A tyrosine on a short helix near the N terminus marks this site on the target, a bacterial response regulatory domain-containing protein. Around it lie aliphatic side chains, several charged residues and the target's C-terminal tail.

Target sequence: MSGKSISDYIRVLVVEDDSYLREVICDAIRLLGIRHIHEASEGTEALSMTVRIRPDVVFCDVQMDPMGGLEYLTKLRQVLDSEVAGTPVVFLTATTDVTTVEQAKKLNASGFIAKPPRGEALKAAINRVLGKVVA

The starting design, a 72-residue minibinder: HFSKKEQKQIKDFIKAFNEKLKETGMDTNLKKLSPGELKRARSIFKILARMFKAAGELSEAQKDYAENLLFN

Predicted complex (target, then binder):
């Protein structure tokens, strides 16, 4: 049946407080053939969603209110369920500042993509994190 | 103990897993994988298991058995 593509079973969470940009990112991910795309507008909602949905990869903005991306990742890494705590998180950033990169590396972030993210960058990040599951 | 049908389902799943590893350029001998490659192999296993369970072709018990066989 049509559910035989592995990309139909990949779960992605997009965390971005700008609803227009969030929809653009989700649309780009849909074009890769991914069907299960979940959304959050900031880190508090993202943490709840990560625990509940168990996404395979999270694309997360760094600067958000009330909870930003680094605080989200800090709390995520402290979750008792080790599978959830190890969730791959790729940050979306307008700029790359050394302090933010060093903090993200200490928390085992899976990488960074410049905002606005292009589909090619999103695909590369998914394949790096999950293995080449998107053609 | 697994029935003959259930044993075939486990074999089919492991075959699909190994084929997906080959498609992604990984060695199917998991002992030869780097830590990063092994993490990706575990991700592929999890997603593929989700697919087979949704199709009714793998139970949670069969998934646990296959996981232990492949990664331990």
């Amino acid at each position: 049946m049509s559910g035989k593509s592995i990309s139909d079973y990949i779960r992605v969470l997009v965390v971005e407080d700008d609803s227009y940009l969030r929809e653009v990112i989700c649309d780009a991910i849909r074009l890769l053939g991914i069907r299960h795309i979940h959304e959050a507008s900031e880190g508090t909602e993202a943490l709840s969603m990560t625990v509940r949905i168990r996404p395979d990869v999270v694309f997360c903005d760094v600067q958000m209110d009330p909870m930003g991306g680094l605080e989200y990742l800090t709390k995520l890494r402290q979750v008792l369920d080790s599978e959830v705590a190890g969730t791959p998180v790729v940050f979306l950033t307008a700029t790359t500042d050394v302090t933010t990169v060093e903090q993200a590396k200490k928390l085992n972030a899976s990488g960074f993509i410049a905002k606005p993210p292009r589909g090619e960058a999103l695909k590369a990040a998914i394949n790096r994190v999950l293995g080449k599951v998107v053609a | 103990h697994f029935s003959k049908k259930e044993q075939k389902q486990i074999k089919d799943f492991i075959k699909a897993f190994n084929e997906k590893l080959k498609e992604t350029g990984m060695d199917t001998n998991l002992k030869k994988l780097s830590p990063g490659e092994l993490k990706r192999a575990r991700s592929i296993f999890k997603i593929l298991a989700r697919m087979f369970k949704a199709a009714g072709e793998l139970s949670e018990a069969q998934k646990d058995y296959a996981e232990n066989l492949l990664f331990n």

All structures and outcomes here are computed predictions, and none has been checked by experiment.

The binder's second helix lies across that tyrosine, target Tyr9, and over target Ile6, Ile10, Asp56 and Leu130, while its first helix meets the tail. Mutations are always in the binder, and each variant is compared with the reference, the best design so far.

## Variant 1: positions 20, 39, 50

This variant has arginine in place of Lys20, asparagine in place of Lys39 and tyrosine in place of Arg50. The lysines only graze target Ile6 and Gly86, respectively. Arg50 forms a salt bridge with target Asp56, hydrogen-bonds to the backbone of Tyr9, and rests against Tyr9 and the like-charged Arg11.

One would expect this variant to bind much more weakly than the reference. No reliable binding mode emerges, perhaps because a neutral tyrosine cannot replace the salt bridge.

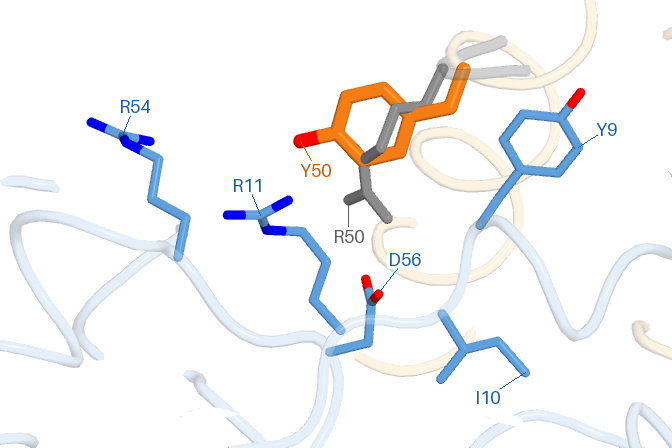
Tyrosine in place of Arg50 near target Tyr9, Arg11 and Asp56, with the old side chain gray, the new one orange and target residues blue. Each close-up shows one of several predicted models, with close polar atoms joined by dashes; the text goes by what most predictions agree on, which may be fewer bonds.

## Variant 2: positions 44, 46, 51

Here arginine stands in place of Ile44, tyrosine in place of Lys46 and leucine in place of Met51. Ile44 brushes the target's tail, Lys46 forms salt bridges with target Asp56 and Glu83, and Met51 lies against target Lys4 and Tyr9.

The predicted strength of binding shrinks sharply, and the binder's placement becomes uncertain. Removing the charge that faces the target's acidic residues is one plausible cause.

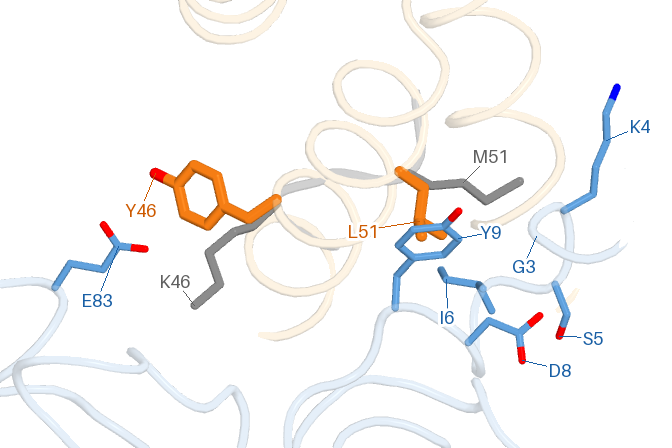
Leucine in place of Met51 and tyrosine in place of Lys46, overlaid on the reference pose near target Lys4, Tyr9 and Glu83.

## Variant 3: positions 40, 46, 50

The mutations are lysine in place of Arg40, arginine in place of Lys46 and valine in place of Arg50. Arg40 leans on target Val129 and Leu130, while the others both pair with target Asp56.

If these mutations were made, binding would probably be severely compromised. The binder shifts, and Lys40 only skims target Val129. Arg46 keeps target Asp56 but loses Glu83 and approaches the positive Arg11, while Val50 touches only target Tyr9. New hydrogen bonds to the backbone of target Lys132 apparently cannot offset the poorer charge pairing.

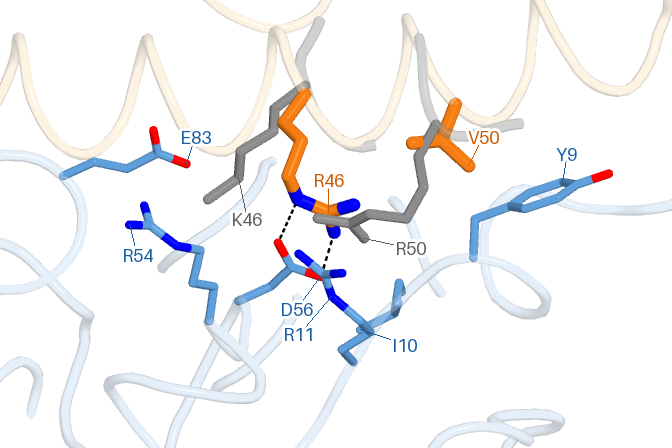
Arginine in place of Lys46 and valine in place of Arg50, with target Tyr9, Arg11, Asp56 and Glu83.

## Variant 4: positions 46, 48, 50

This variant puts glutamate in place of Lys46, proline in place of Leu48 and glutamine in place of Arg50. Leu48 contacts target Ile6, and the basic residues supply the salt bridges.

At first pass, the prediction is that this set hurts binding badly. No dependable pose is found. Glutamate probably repels target Asp56 and Glu83, and proline, lacking a backbone NH, may disrupt the helix.

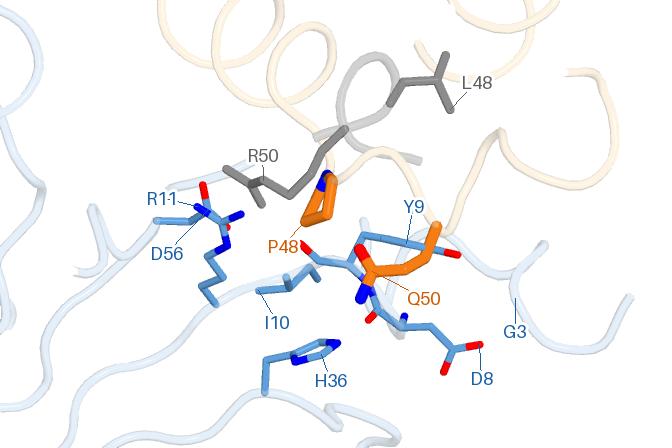
Glutamine in place of Arg50 and proline in place of Leu48, overlaid on the reference pose near target Tyr9, Arg11 and Asp56.

## Variant 5: positions 24, 50, 51

Next come glutamate in place of Thr24, tryptophan in place of Arg50 and alanine in place of Met51. Thr24 sits against target Gly131 and Lys132, and the others both touch target Tyr9.

The prediction flags a possible large loss of affinity, with the complex left ill-defined. Tryptophan's bulk presumably replaces neither arginine's charge nor the packing that methionine supplies.

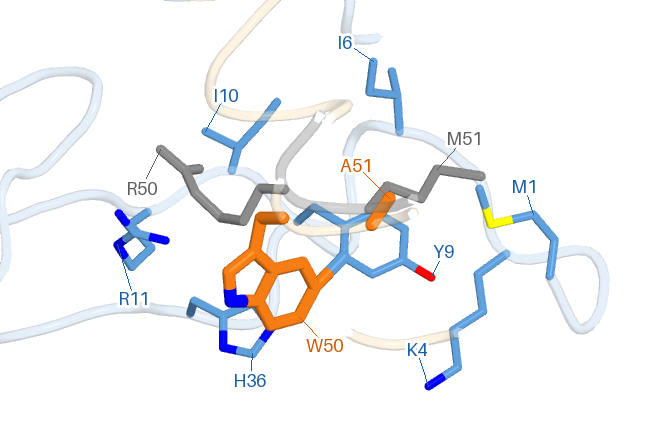
Tryptophan in place of Arg50 and alanine in place of Met51, beside target Lys4, Ile6, Tyr9 and Arg11.

## Variant 6: positions 20, 47, 54

This one carries isoleucine in place of Lys20, valine in place of Ile47 and phenylalanine in place of Ala54. Lys20 grazes target Ile6, Ile47 nestles among target Ile6, Tyr9, Ile10 and Asp56, and Ala54 meets target Tyr9.

Its modelled binding is weaker than that of the reference. The new side chains keep the same partners, so their contacts do not explain the decline. Elsewhere, binder Arg40 trades its packing against target Val129 and Leu130 for a hydrogen bond to the Asn127 backbone, and binder Lys39 nears the like-charged target Arg77.

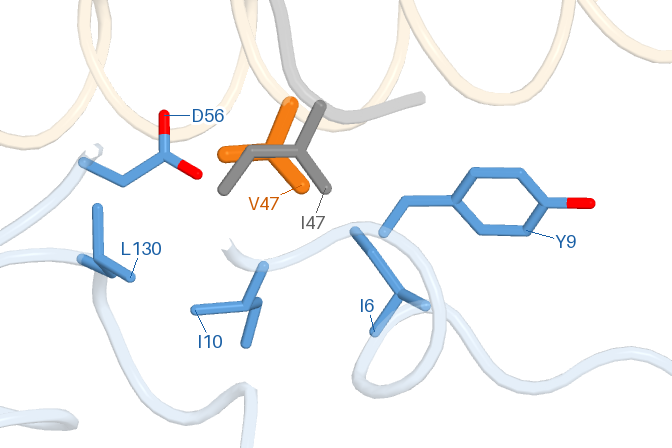
Valine in place of Ile47 among target Ile6, Tyr9, Ile10, Asp56 and Leu130.

## Variant 7: positions 47, 50, 54

Leucine in place of Ile47, asparagine in place of Arg50 and serine in place of Ala54 all alter residues that touch target Tyr9.

One would expect far weaker binding than with the reference. The binder cannot be placed with confidence. Asparagine is neutral and probably too short to span the target's Tyr9 backbone and Asp56 as arginine does.

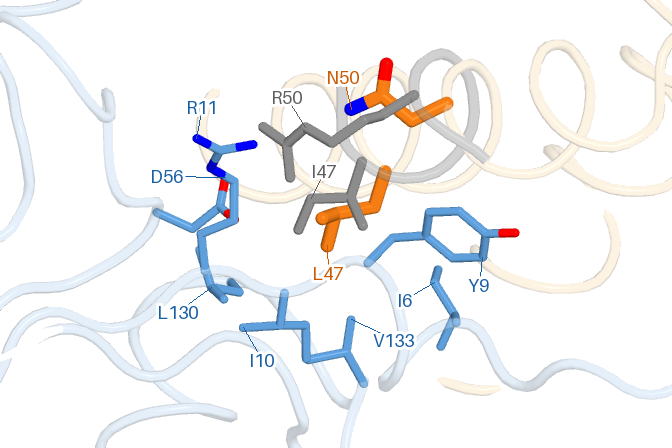
Leucine in place of Ile47 and asparagine in place of Arg50, near target Ile6, Tyr9 and Asp56.

## Variant 8: position 44

The only mutation is leucine in place of Ile44, which lightly touches target Leu130, Gly131 and Val133.

The predicted strength of binding persists at about the same level, and the mutation is not carried forward. Leu44 still brushes target Leu130 and Val133, while binder Ile47 gains target Leu130 and binder Ala55 gains target Met1. This peripheral position seems to tolerate a similar aliphatic side chain.

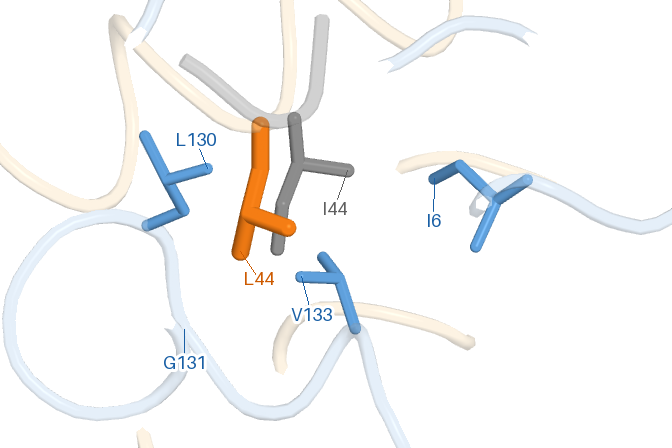
Leucine in place of Ile44 beside target Ile6, Leu130, Gly131 and Val133.

## Variant 9: positions 40, 51, 54

Here the binder has phenylalanine in place of Arg40, leucine in place of Met51 and glycine in place of Ala54. Arg40 contacts target Val129 and Leu130, and the others flank target Tyr9.

With these mutations, binding would probably be greatly compromised. No convincing arrangement appears. Glycine may loosen the helix, and branched leucine may fit beside the tyrosine less well than flexible methionine.

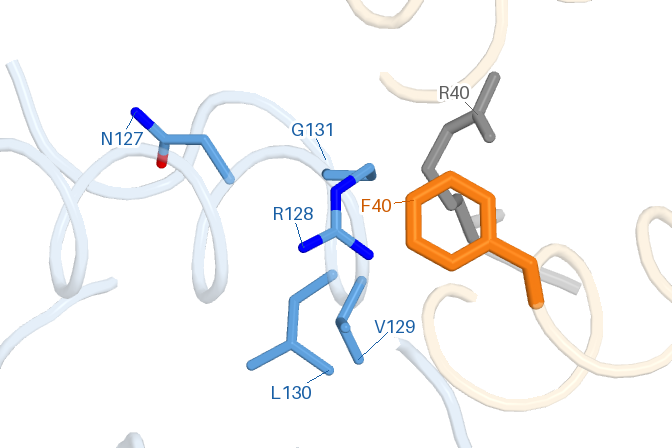
Phenylalanine in place of Arg40 alongside target Asn127 through Gly131.

## Variant 10: positions 24, 40, 50

This variant combines glutamine in place of Thr24, glutamine in place of Arg40 and glutamate in place of Arg50. Thr24 and Arg40 contact the target's C-terminal stretch, while Arg50 pairs with target Asp56.

A quick reading of the prediction suggests serious harm to binding. The pose is unresolved. Although glutamate could in principle attract target Arg11, repulsion from Asp56 may matter more.

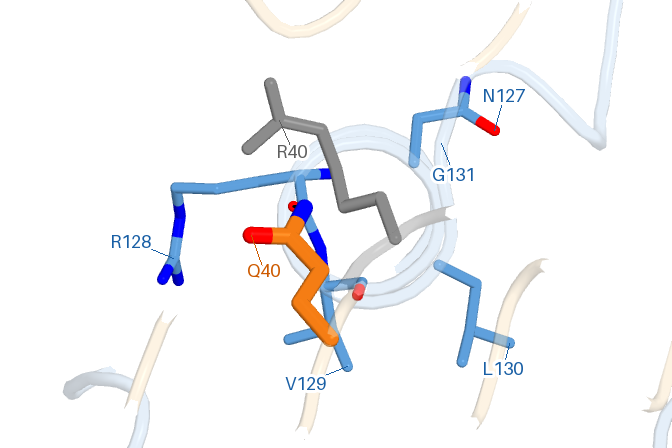
Glutamine in place of Arg40 alongside target Asn127 through Gly131.

## Variant 11: positions 47, 50, 54

The mutations are valine in place of Ile47, lysine in place of Arg50 and phenylalanine in place of Ala54, all at residues bordering target Tyr9.

The computed result flags a possible steep drop in affinity, with no trustworthy pose. Lysine keeps the charge but lacks arginine's broad, hydrogen-bonding guanidinium group. That may contribute, although the accompanying mutations also appear in variant 6, itself predicted to bind more weakly.

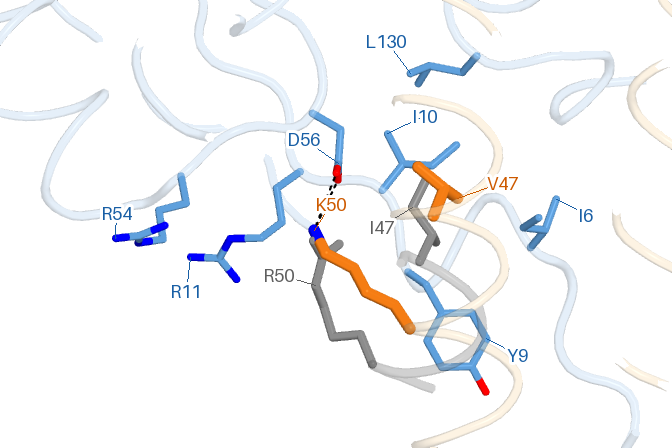
Valine in place of Ile47 and lysine in place of Arg50, near target Tyr9, Arg11 and Asp56.

## Variant 12: positions 40, 43, 50

Now glutamine stands in place of Arg40, tryptophan in place of Ser43 and asparagine in place of Arg50. Arg40 and Ser43 both touch target Leu130, and Arg50 links target Tyr9 and Asp56.

This variant's predicted binding is far weaker than the reference's. Its contacts cannot be read reliably. Losing Arg50 is again a suspect, and tryptophan's own effect cannot be separated out.

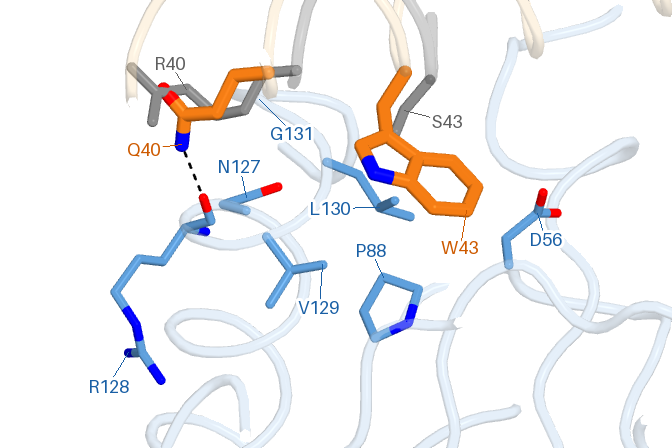
Glutamine in place of Arg40 and tryptophan in place of Ser43, with target Asp56, Pro88, Val129 and Leu130.

## Variant 13: positions 44, 50, 51

This variant has valine in place of Ile44, alanine in place of Arg50 and arginine in place of Met51. Ile44 skims the target's tail, Arg50 engages target Tyr9, Arg11 and Asp56, and Met51 meets target Lys4 and Tyr9.

One would expect it to bind more weakly than the reference. In a shifted pose, Val44 rests on target Leu130, Ala50 on target Tyr9 and Arg51 on target Ile6. Position 50 loses its salt bridge, though new hydrogen bonds from binder Lys20 and Glu23 to the backbone of target Lys132 may partly compensate.

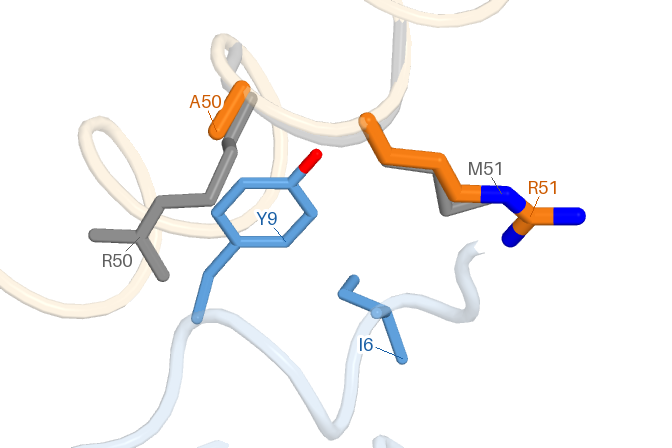
Arginine in place of Met51 and alanine in place of Arg50 near target Ile6 and Tyr9, with the reference binder overlaid on the new pose.

## Variant 14: positions 39, 47, 51

Phenylalanine in place of Lys39 comes with glutamate in place of Ile47 and isoleucine in place of Met51. Lys39 grazes target Gly86, Ile47 sits among target Ile6, Tyr9, Ile10 and Asp56, and Met51 touches target Lys4 and Tyr9.

The computed strength of binding shrinks greatly, and no clear docking position remains. Burying a carboxylate among hydrophobic residues and beside an aspartate is probably costly.

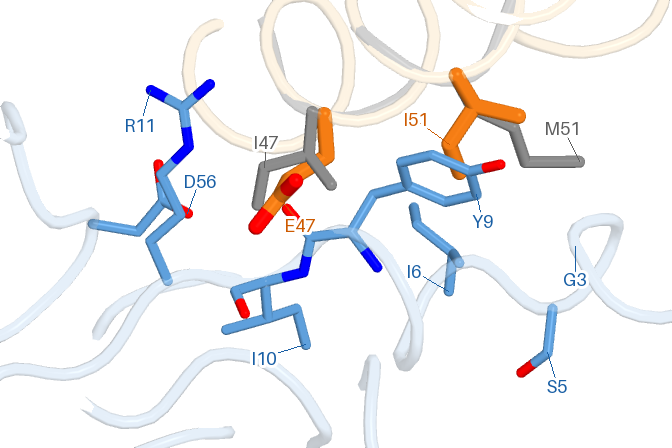
Glutamate in place of Ile47 and isoleucine in place of Met51, overlaid on the reference pose near target Ile6, Tyr9, Ile10 and Asp56.

## Variant 15: position 47

Tyrosine in place of Ile47 changes only the side chain cradled by target Ile6, Tyr9, Ile10 and Asp56.

If this mutation were made, binding would probably be badly compromised. The binder finds no well-defined seat, and here a single mutation is responsible. The hollow is likely too tight for an aromatic ring with a polar tip.

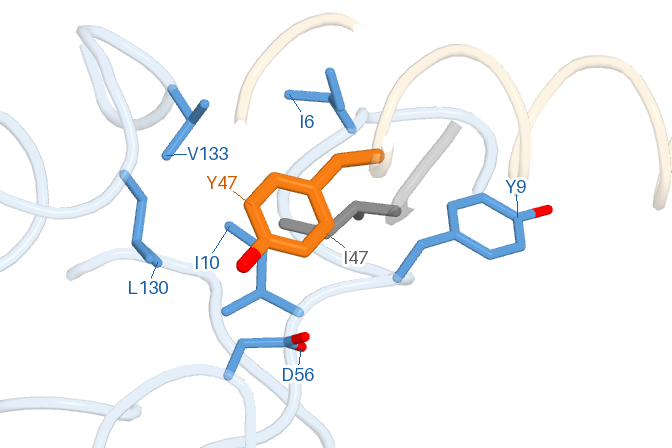
Tyrosine in place of Ile47 among target Ile6, Tyr9, Ile10, Asp56 and Leu130.

## Variant 16: positions 6, 40, 43

The binder receives glutamine in place of Glu6, isoleucine in place of Arg40 and phenylalanine in place of Ser43. Glu6 makes no lasting contact, Arg40 leans on target Val129 and Leu130, and Ser43 also meets target Leu130.

At first pass, the combination seems to hurt predicted binding. Ile40 touches target Gly131, and Phe43 lies against target Asp56 and Leu130. Binder Ile47 loses target Ile10 and Asp56, suggesting that the ring crowds it out of position.

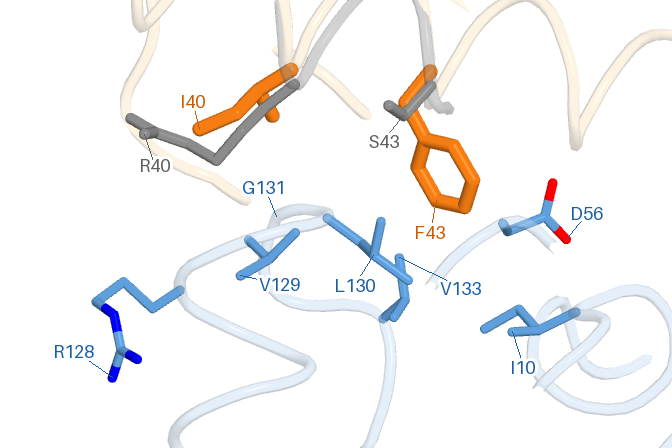
Isoleucine in place of Arg40 and phenylalanine in place of Ser43, near target Ile10, Asp56, Leu130 and Gly131.

## Variant 17: positions 24, 43, 69

This variant has asparagine in place of Thr24, arginine in place of Ser43 and lysine in place of Leu69. Thr24 touches target Gly131 and Lys132, Ser43 touches target Leu130, and Leu69, on the third helix, has no regular target partner.

The prediction flags a possible affinity gain, and this variant becomes the reference. Asn24 keeps the old contacts and hydrogen-bonds to the backbone of target Lys132. Arg43 stretches along target Pro88, Val129 and Leu130, hydrogen-bonding to the Val129 backbone. Binder Ile47 gains target Leu130, while Lys69 stays off the interface. Satisfying exposed backbone groups plausibly helps, though no single mutation can be credited.

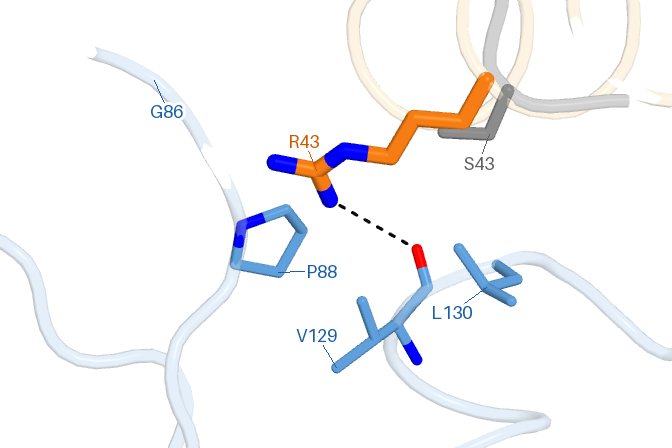
Arginine in place of Ser43 beside target Gly86, Pro88, Val129 and Leu130.

## Variant 18: position 40

Isoleucine in place of Arg40 now comes alone. In the new reference, Arg40 hydrogen-bonds to the backbone of target Arg128 and lies against target Leu130 and Gly131.

Modelled binding is stronger than that of the reference, and the mutation is kept. Ile40 only brushes target Arg128 through Gly131, so local contacts do not explain the gain. Farther along, binder Met51 gains target Met1 and Ser5, while binder Arg50 stops packing against target Tyr9, suggesting that the helix settles a little differently. Variant 16 contains the same mutation, so its decline may reflect the companion mutations or the earlier background.

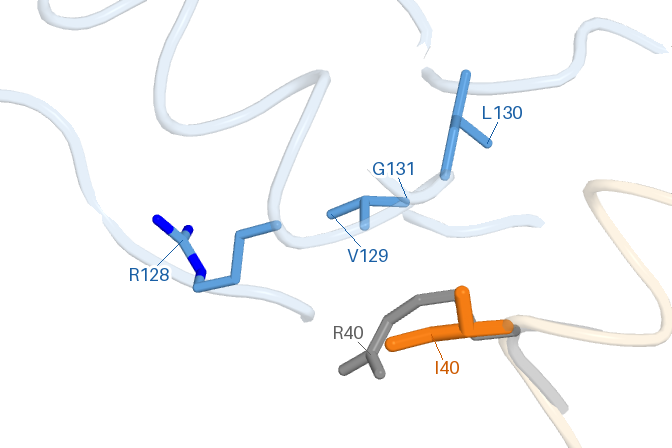
Isoleucine in place of Arg40 alongside target Arg128 through Gly131.

## The resulting design

The best design overall is variant 18: HFSKKEQKQIKDFIKAFNEKLKENGMDTNLKKLSPGELKIARRIFKILARMFKAAGELSEAQKDYAENKLFN

It carries asparagine in place of Thr24, isoleucine in place of Arg40, arginine in place of Ser43 and lysine in place of Leu69. It is predicted to bind far better than the starting design, with a confidently modelled interface.

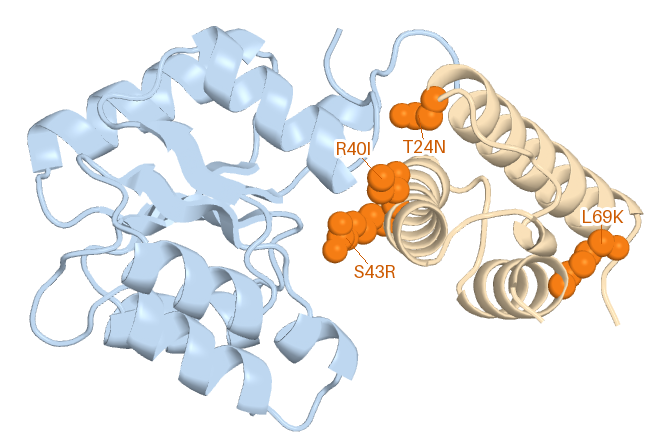
The whole final complex, with the target pale blue, the binder pale orange and side chains that differ from the start as orange spheres.

## What this target wants

The predictions favor a helix with a compact hydrophobic center. Isoleucine at binder position 47 fits among target Ile6, Tyr9, Ile10 and Leu130, while binder Leu48, Met51 and Ala54 cover the target's N-terminal segment. Beside this center they favor positive charge: Lys46 facing target Asp56 and Glu83, and Arg50 joining target Asp56 to the Tyr9 backbone. Every variant replacing Lys46, Arg50 or Met51 fares worse, although none of these is changed alone.

Toward the target's C terminus, the predictions favor side chains that hydrogen-bond to backbone, as binder Asn24 and Arg43 do together. In that setting, isoleucine suits position 40 better than arginine.

The clearest thing to avoid is tyrosine at position 47. With less certainty, the predictions also disfavor acidic residues at 46, 47 or 50, aromatic bulk at 43 or 54, and proline or glycine within the binding helix.